User: The target is an invasion associated locus B family protein from Rhizobiaceae.

Target sequence: MPVSRLIIALVALFYNTAPAFSADCVKWKAEVWDVEGGRAMTAHICQPAKGNDREALLYVQCGEPGKLVLNYDDGGRGDPPGGNPEWNGPAVISTGDQSQEETLSYQAMDGILFLPFGSDSAVLAMLKSGSQITVAPKDAAFKTVSFPLSGSTAALSKLIASCARN

Starting antibody Fv, numbered sequentially along each chain: VH: EVQLVQSGAEVKKPGESLKISCQAFGYEYDNNAIEWIRQMPGQGLEWIGLILPDESEKNYNENFKGQATLSADKSSSTAYLQWSSLKASDTAMYFCARWQDNLAEGNTKMYWGQGTMVTVSS VL: DVVMTQTPLSLPVTPGEPASISCTSGQSVVPSPGFVPIHWYLQKPGQSPKLLIYKVSRRTSGVPDRFSGSGSGTDFTLKISRVEAEDVGVYFCSQSSFTSMTFGQGTKLEIK

Backbone model:
């Protein structure tokens, strides 16, 4: 994954800097990321690093026409189950009293899981409702992480508005 | 069927201001970008700027910053272009256009208003 | 701003023959993953412009398949495999970014 957002995070050196950009992981944002193959408007949220893990990320980008792509980085090592770079498997995505099992695919370049989804998917509705969303892969190689949903509707709206144009 | 209806033609004098409206009909509210574009007589298209209907994003052509102002009223499905201190060279047809990305259909559409002719002469 | 250059500016065509319009960006177009934000429009006489092709090669609903778009890098092409009388008008390309849009100068297609 391009790390341009990580470059911004490294600006927070000491008390004489403006450290509180995206590291607060409280509210969804929509912004342009540098990614493999170009630049992408990205609606995203994080969870702070814990222990030896990296920051966890949940983010959405434009996909093929009519689709969005959910991307999940659990903050772990990103190794594929059984060394299989083409792995896919079940995960439970849930918010409040709603739950949906989806098949997530492993993306070897970044060591993350992804899911294309459309407007008729329960995933879009869950991203816009409740106070948090949980991604729970069933394979033990990946962690379960919950993310806040504050600001998600506004961020997703900005993302979707960009998909036709860009 | 979506329709964008713009306010009527205007004749202005140099130094006057302009406010053009663009109202959407036949469509549920969404937050897709509204583009403003002008076309001087016999010439090509110039992008003026874009606005999201909830006003969370506004962007302007550098050449028109300080002159053009975009706004939107979400409750009436209406976007506005204001232009200050008109010059004769601002004589043009002014268009609004709205993107629609229908995730359920997988097709991208773009709707255009009929245009508002603005003539600036002394 | 990115400069978009169209050629030719005037394109007289015999009905039934192919037509090709070139659009060149003065700077390399930075794509979004899986697509490039280059669009094509037709403005028929006395009408508002209409989107024909978006993201290089994707036809909008109702556009005949005789229209096709292609290209990469800085060079993009609109082709009409067999021109019909109803295709008369001015064709524009555009490039969008997340904060701007730039149009080519236009190509006037007419029947000779």
């Amino acid at each position: 994954m391009p790390v341009s957002r990580l470059i911004i995070a490294l600006v927070a050196l000491f008390y004489n800097t403006a450290p509180a950009f995206s590291a607060d992981c409280v509210k969804w944002k929509a912004e342009v990321w540098d990614v493999e193959g170009g630049r992408a408007m990205t609606a995203h949220i994080c969870q702070p690093a814990k222990g030896n893990d990296r920051e966890a990320l949940l983010y959405v980008q434009c996909g093929e026409p009519g689709k969005l792509v959910l991307n999940y980085d659990d903050g772990g090592r990103g190794d594929p189950p059984g060394g299989n770079p083409e792995w896919n498997g079940p995960a439970v995505i849930s918010t409040g009293d709603q739950s949906q099992e989806e098949t997530l695919s492993y993306q070897a370049m970044d060591g993350i899981l992804f899911l294309p989804f459309g407007s008729d998917s329960a995933v879009l509705a869950m991203l816009k409702s409740g106070s948090q969303i949980t991604v729970a892969p069933k394979d033990a190689a990946f962690k379960t992480v919950s993310f806040p949903l504050s600001g998600s509707t506004a961020a997703l709206s900005k993302l979707i508005a960009s998909c036709a144009r860009n | 069927e979506v329709q964008l209806v713009q306010s009527g033609a205007e004749v202005k004098k140099p130094g006057e201001s302009l406010k053009i409206s663009c109202q959407a009909f036949g469509y549920e509210y969404d937050n897709n970008a509204i583009e403003w574009i002008r076309q001087m007589p016999g010439q090509g298209l110039e992008w003026i700027g874009l606005i999201l209907p909830d006003e969370s994003e506004k962007n302007y052509n550098e050449n028109f910053k300080g002159q053009a102002t975009l706004s939107a009223d979400k409750s009436s499905s209406t976007a506005y272009l204001q232009w200050s201190s008109l010059k004769a060279s601002d004589t043009a047809m002014y268009f609004c256009a709205r993107w629609q990305d229908n995730l359920a259909e997988g097709n991208t559409k773009m709707y255009w208003g009929q245009g508002t002719m603005v003539t600036v002469s002394s | 701003d990115v400069v978009m250059t169209q050629t030719p500016l005037s394109l007289p065509v015999t009905p039934g023959e192919p037509a090709s319009i070139s659009c060149t960006s003065g700077q390399s177009v930075v794509p979004s993953p899986g697509f490039v934000p280059i669009h094509w429009y037709l403005q028929k006489p006395g009408q508002s412009p209409k989107l024909l092709i978006y993201k290089v090669s994707r036809r909008t609903s109702g556009v005949p398949d005789r229209f096709s778009g292609s290209g990469s890098g800085t060079d993009f092409t609109l082709k009409i495999s067999r021109v019909e009388a109803e295709d008369v008008g001015v064709y524009f390309c555009s490039q969008s970014s997340f904060t701007s849009m730039t149009f080519g100068q236009g190509t006037k297609l007419e029947i000779k």

All structures and binding effects here are model predictions, with no assay behind them.

In the first round, what does VL S97F do?

Advisor: Predicted binding is far weaker, so the starting design remains the parent. In CDR-L3, VL S97 hydrogen-bonds through its backbone to target R165. With phenylalanine, the model cannot place the antibody reliably, so there are no new contacts to compare. The ring may be too bulky here.

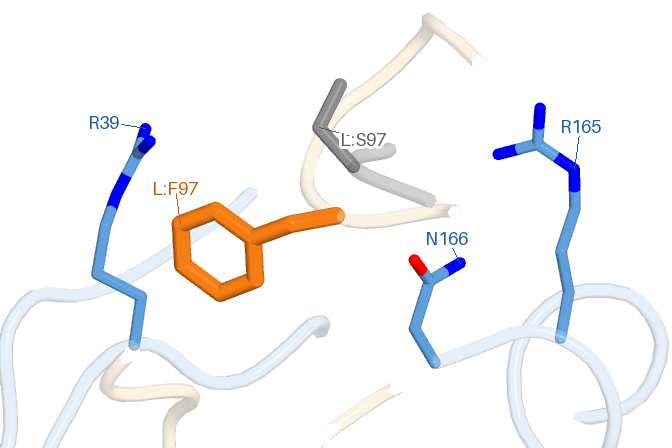
VL S97F laid onto the parent's pose near target R39, R165 and N166, with the old side chain gray, the new one orange and target residues blue. Only one of the repeated predictions is pictured each time, with dashes for its possible hydrogen bonds; the text goes by what most predictions agree on, which may be fewer bonds.

User: What about VH A33F, in CDR-H1?

Advisor: It is a better predicted binder and becomes the parent. Alanine only grazes target A161, whereas phenylalanine lies against A161, S162 and R165, probably filling spare room along that helix. VH N31 also gains a hydrogen bond to target S157, though VL R58 loses its salt bridge to target E64.

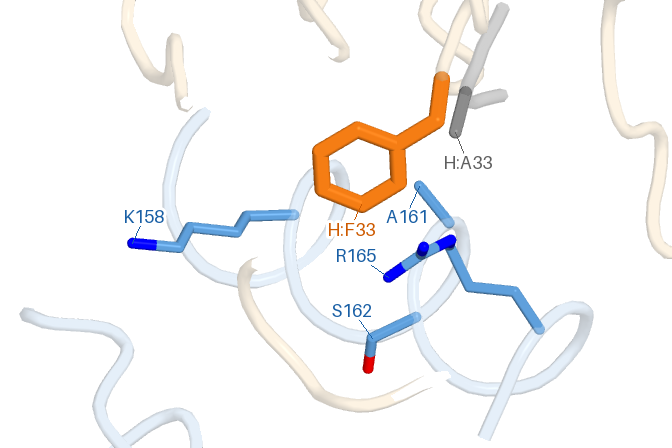
VH A33F beside target K158, A161, S162 and R165.

User: And VH D101Y, in CDR-H3?

Advisor: Predicted binding is stronger, and the substitution is carried forward. Aspartate rests against target A164. Tyrosine keeps that contact, reaches C163 and hydrogen-bonds to the backbone of G66. An uncharged ring with a polar tip plausibly suits this patch of small residues, even though VH A104 gives up its bond to target S119.

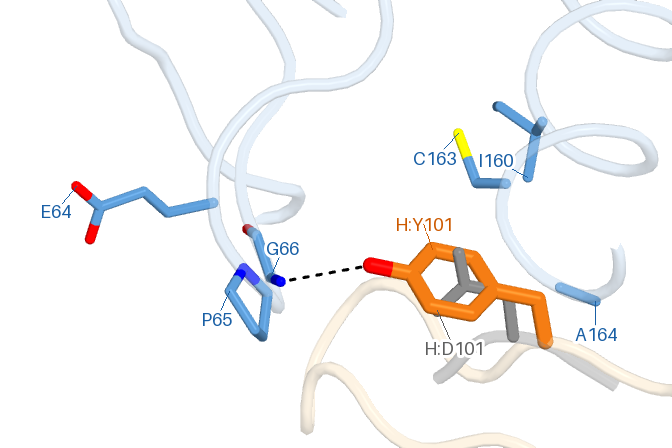
VH D101Y with target P65, G66, C163 and A164.

User: How does VH L52F fare?

Advisor: Predicted binding is about the same, so the parent keeps leucine. Both side chains meet target K158 from CDR-H2, and the ring also reaches M41. Gains and losses elsewhere may cancel: VH S56 bonds to target K158, but VH N31 lets go of target S157.

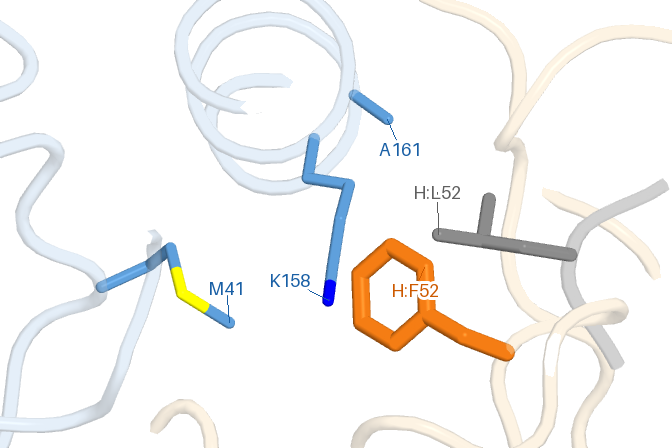
VH L52F near target M41, K158 and A161.

User: What happens with VL P33N, in CDR-L1?

Advisor: This makes a better predicted binder, the new parent. Proline simply touches target V35. Asparagine forms a backbone-to-backbone hydrogen bond with target R39, bonds to the backbone of M41 and to both backbone and side chain of S162, and contacts C62. Proline has neither a backbone NH nor a polar side chain, so the gain likely comes from satisfying these polar groups.

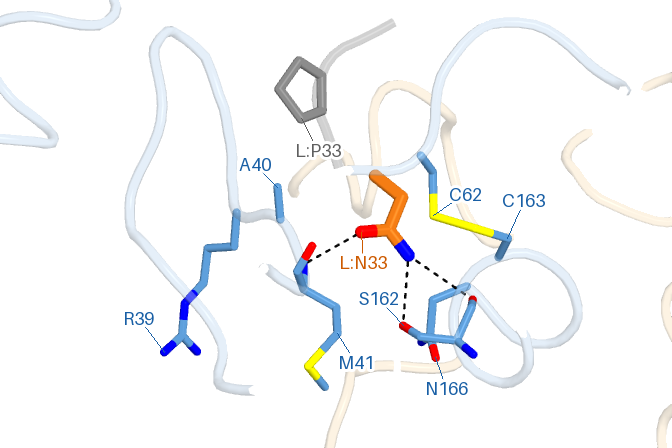
VL P33N, with the old binder laid onto the new pose, among target R39, M41, C62 and S162.

User: Next is VL F98R, in CDR-L3.

Advisor: Predicted binding is weaker, and the parent stands. Phenylalanine nestles among target V32, R39, A40, M41 and N166, while arginine retains only V32. A flexible, positive side chain probably fits poorly in a partly hydrophobic site beside target R39.

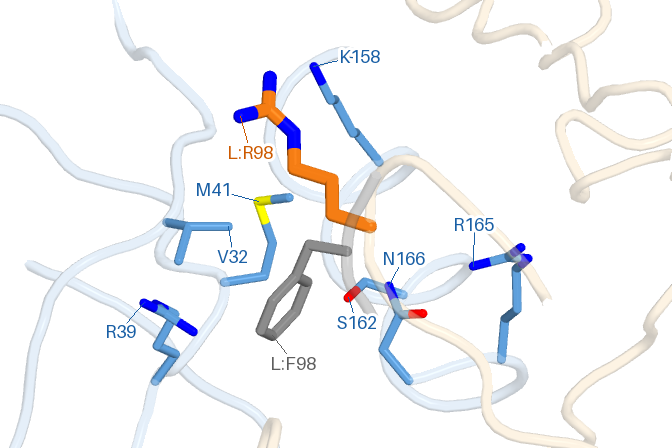
VL F98R near target V32, R39, M41 and N166.

User: And VL F98H at the same position?

Advisor: Predicted binding is essentially unchanged, so phenylalanine stays. Histidine preserves the same contacts and adds hydrogen bonds to target S162 and the R39 backbone. This suggests that a flat ring matters most, with extra polar bonds bringing no net benefit.

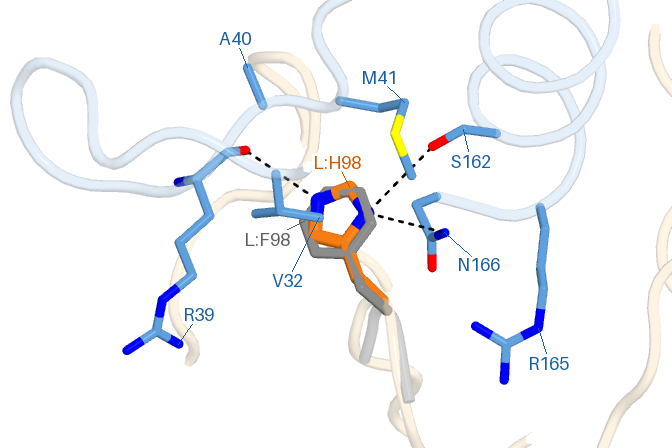
VL F98H among target V32, R39, A40, M41, S162 and N166.

User: What does VL S96N change?

Advisor: It is a comparable predicted binder and is not kept. Serine and asparagine both hydrogen-bond from CDR-L3 to the backbone of target R165, so either seems adequate. VL H39 gains a bond to that backbone, while VL K55 loses contact with target N166.

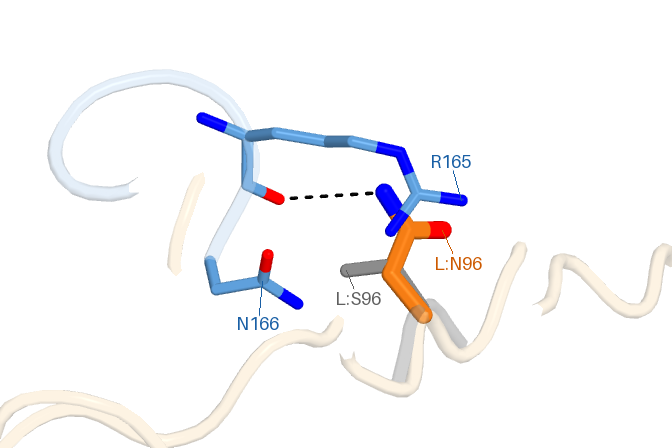
VL S96N beside target R165 and N166.

User: How about VH G106A, in CDR-H3?

Advisor: Predicted binding holds level, and the parent keeps glycine. Glycine skims target P65 and G66, and alanine settles against P65. The added methyl group fits but apparently contributes little.

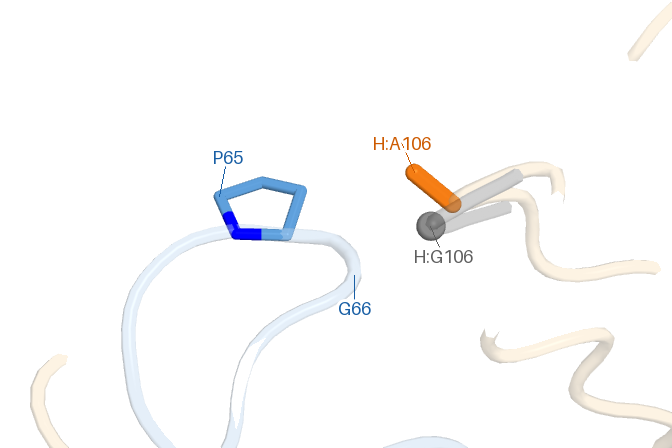
VH G106A next to target P65 and G66.

User: What does the round with VL S97N show?

Advisor: Predicted binding is much as before, leaving the parent in place. Asparagine retains serine's hydrogen bond to target R165. That bond uses the binder's backbone, so it need not depend on serine itself.

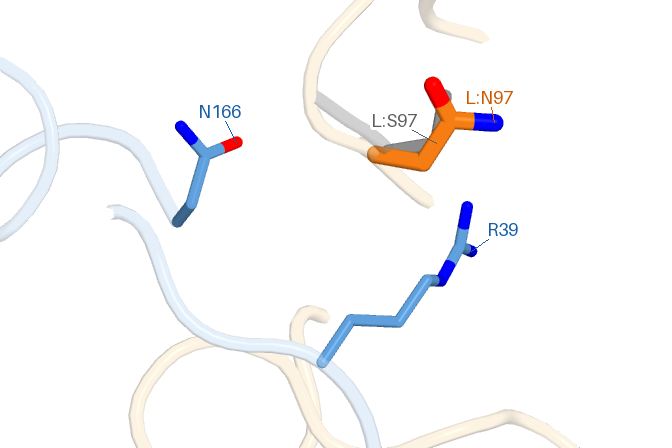
VL S97N near target R39 and N166.

User: And VL S97V?

Advisor: It too is an equivalent predicted binder, and serine stays. Valine loses the backbone bond and only brushes target R39, R165 and N166. New bonds from VH T108 to the target A164 backbone and from VL H39 to the target R165 backbone may compensate. With asparagine and valine tolerated, size looks like the problem for phenylalanine.

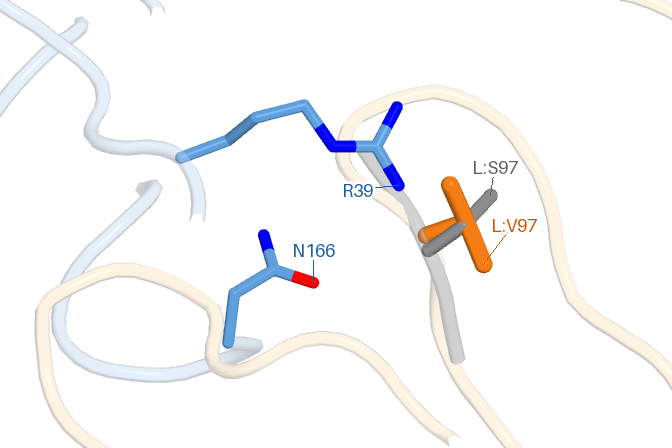
VL S97V near target R39 and N166.

User: What is the effect of VL P31S, in CDR-L1?

Advisor: The variant is a much poorer predicted binder and is dropped. Proline sits against target G37 and G38 and bonds backbone to backbone with R39. Serine makes only glancing contact with R39 and N166. Its neighbors suffer too: VL V30 leaves target G38, and VL N33 loses its backbone bond to target R39. Proline's rigidity probably holds the loop in shape.

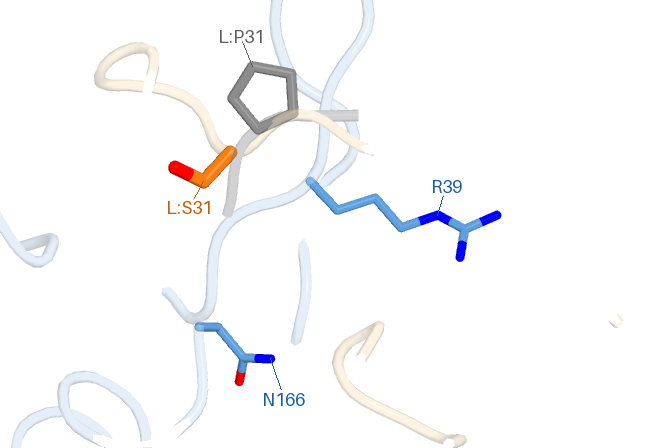
VL P31S, with the old binder laid onto the new pose, near target R39 and N166.

User: What about VH S56N, in CDR-H2?

Advisor: There is no real change in predicted binding, so the parent is retained. Serine hardly reaches target K158, and asparagine has no consistent target contact. This position seems peripheral.

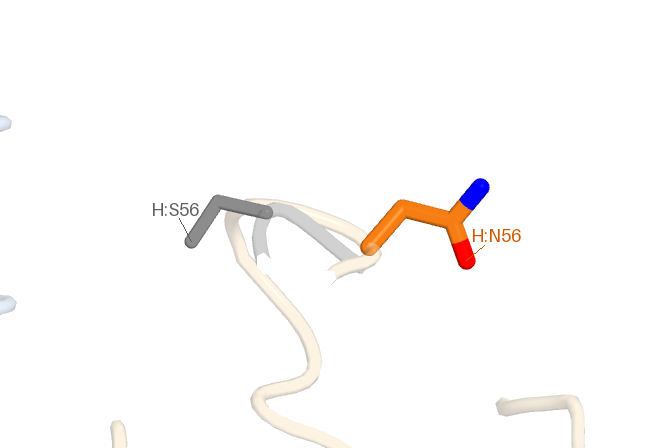
VH S56N, with the old binder laid onto the new pose and no target residue close enough to draw.

User: And VH A104Y, in CDR-H3?

Advisor: Predicted binding stays similar, and alanine remains. Alanine lies at the fringe of target S119, while tyrosine bonds to it through its own backbone. The large ring gains no packing, which may explain the lack of benefit.

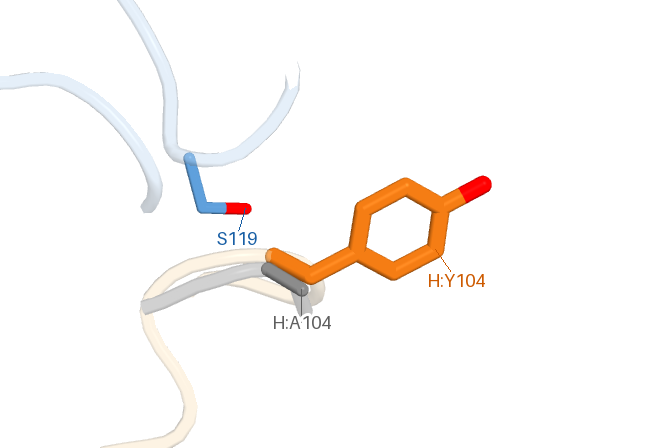
VH A104Y beside target S119.

User: How does VL S100G do, in CDR-L3?

Advisor: It is neither a better nor a poorer predicted binder, and is not adopted. Glycine makes the same backbone hydrogen bond to target R165 as serine, so the hydroxyl appears dispensable.

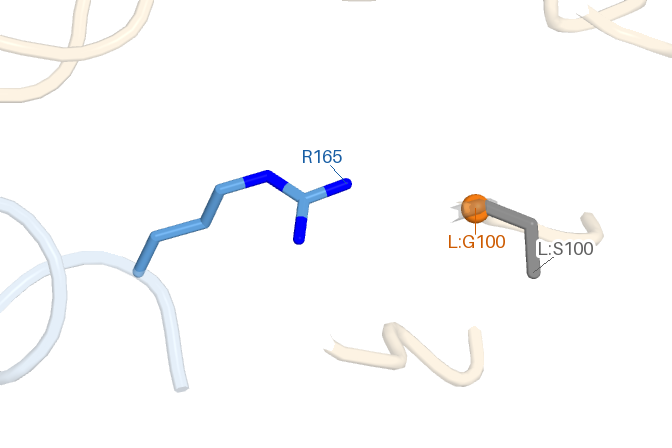
VL S100G beside target R165.

User: What does VL N33G do?

Advisor: Predicted binding is weaker, so the parent keeps asparagine. Glycine preserves the backbone bond to target R39 but loses the bonds to M41 and S162 and the contact with C62. This suggests that asparagine's side chain matters beyond the removal of proline, although glycine may also loosen the loop.

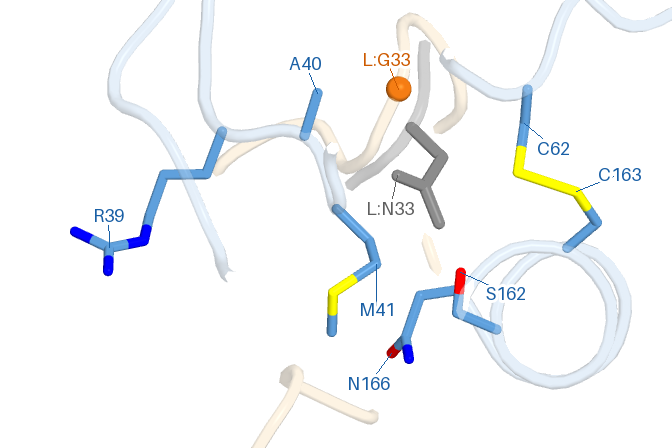
VL N33G among target R39, M41, C62 and S162.

User: Which design is best overall, and what does this target want?

Advisor: The best combines VH A33F/D101Y with VL P33N. It is a far better predicted binder than the start, with a confidently modelled interface.

Final sequence: VH: EVQLVQSGAEVKKPGESLKISCQAFGYEYDNNFIEWIRQMPGQGLEWIGLILPDESEKNYNENFKGQATLSADKSSSTAYLQWSSLKASDTAMYFCARWQYNLAEGNTKMYWGQGTMVTVSS VL: DVVMTQTPLSLPVTPGEPASISCTSGQSVVPSNGFVPIHWYLQKPGQSPKLLIYKVSRRTSGVPDRFSGSGSGTDFTLKISRVEAEDVGVYFCSQSSFTSMTFGQGTKLEIK

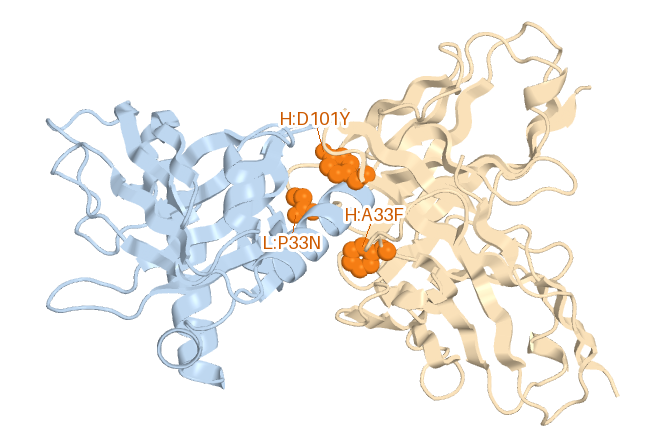
The final complex, with the target pale blue, the binder pale orange and the changed side chains as orange spheres.

The predictions favor aromatic side chains against the target helix running from S157 to R165: phenylalanine at VH 33, and tyrosine at VH 101, which also bonds to target G66. VH E35 and VH E57 form salt bridges with target R165 and K158 respectively, and VH W99 covers target A164 and R165, though no round tests those positions.

Along the target strand around R39, the predictions favor rigid proline at VL 31, hydrogen-bonding asparagine at VL 33, and a ring, phenylalanine or histidine, at VL 98. VL 96, 97 and 100 surround target R165 and accept the modest substitutions tried, while larger side chains at VH 52, 56, 104 and 106 bring no clear gain.

The predictions argue against a bulky ring at VL 97, serine at VL 31, arginine at VL 98 and glycine at VL 33.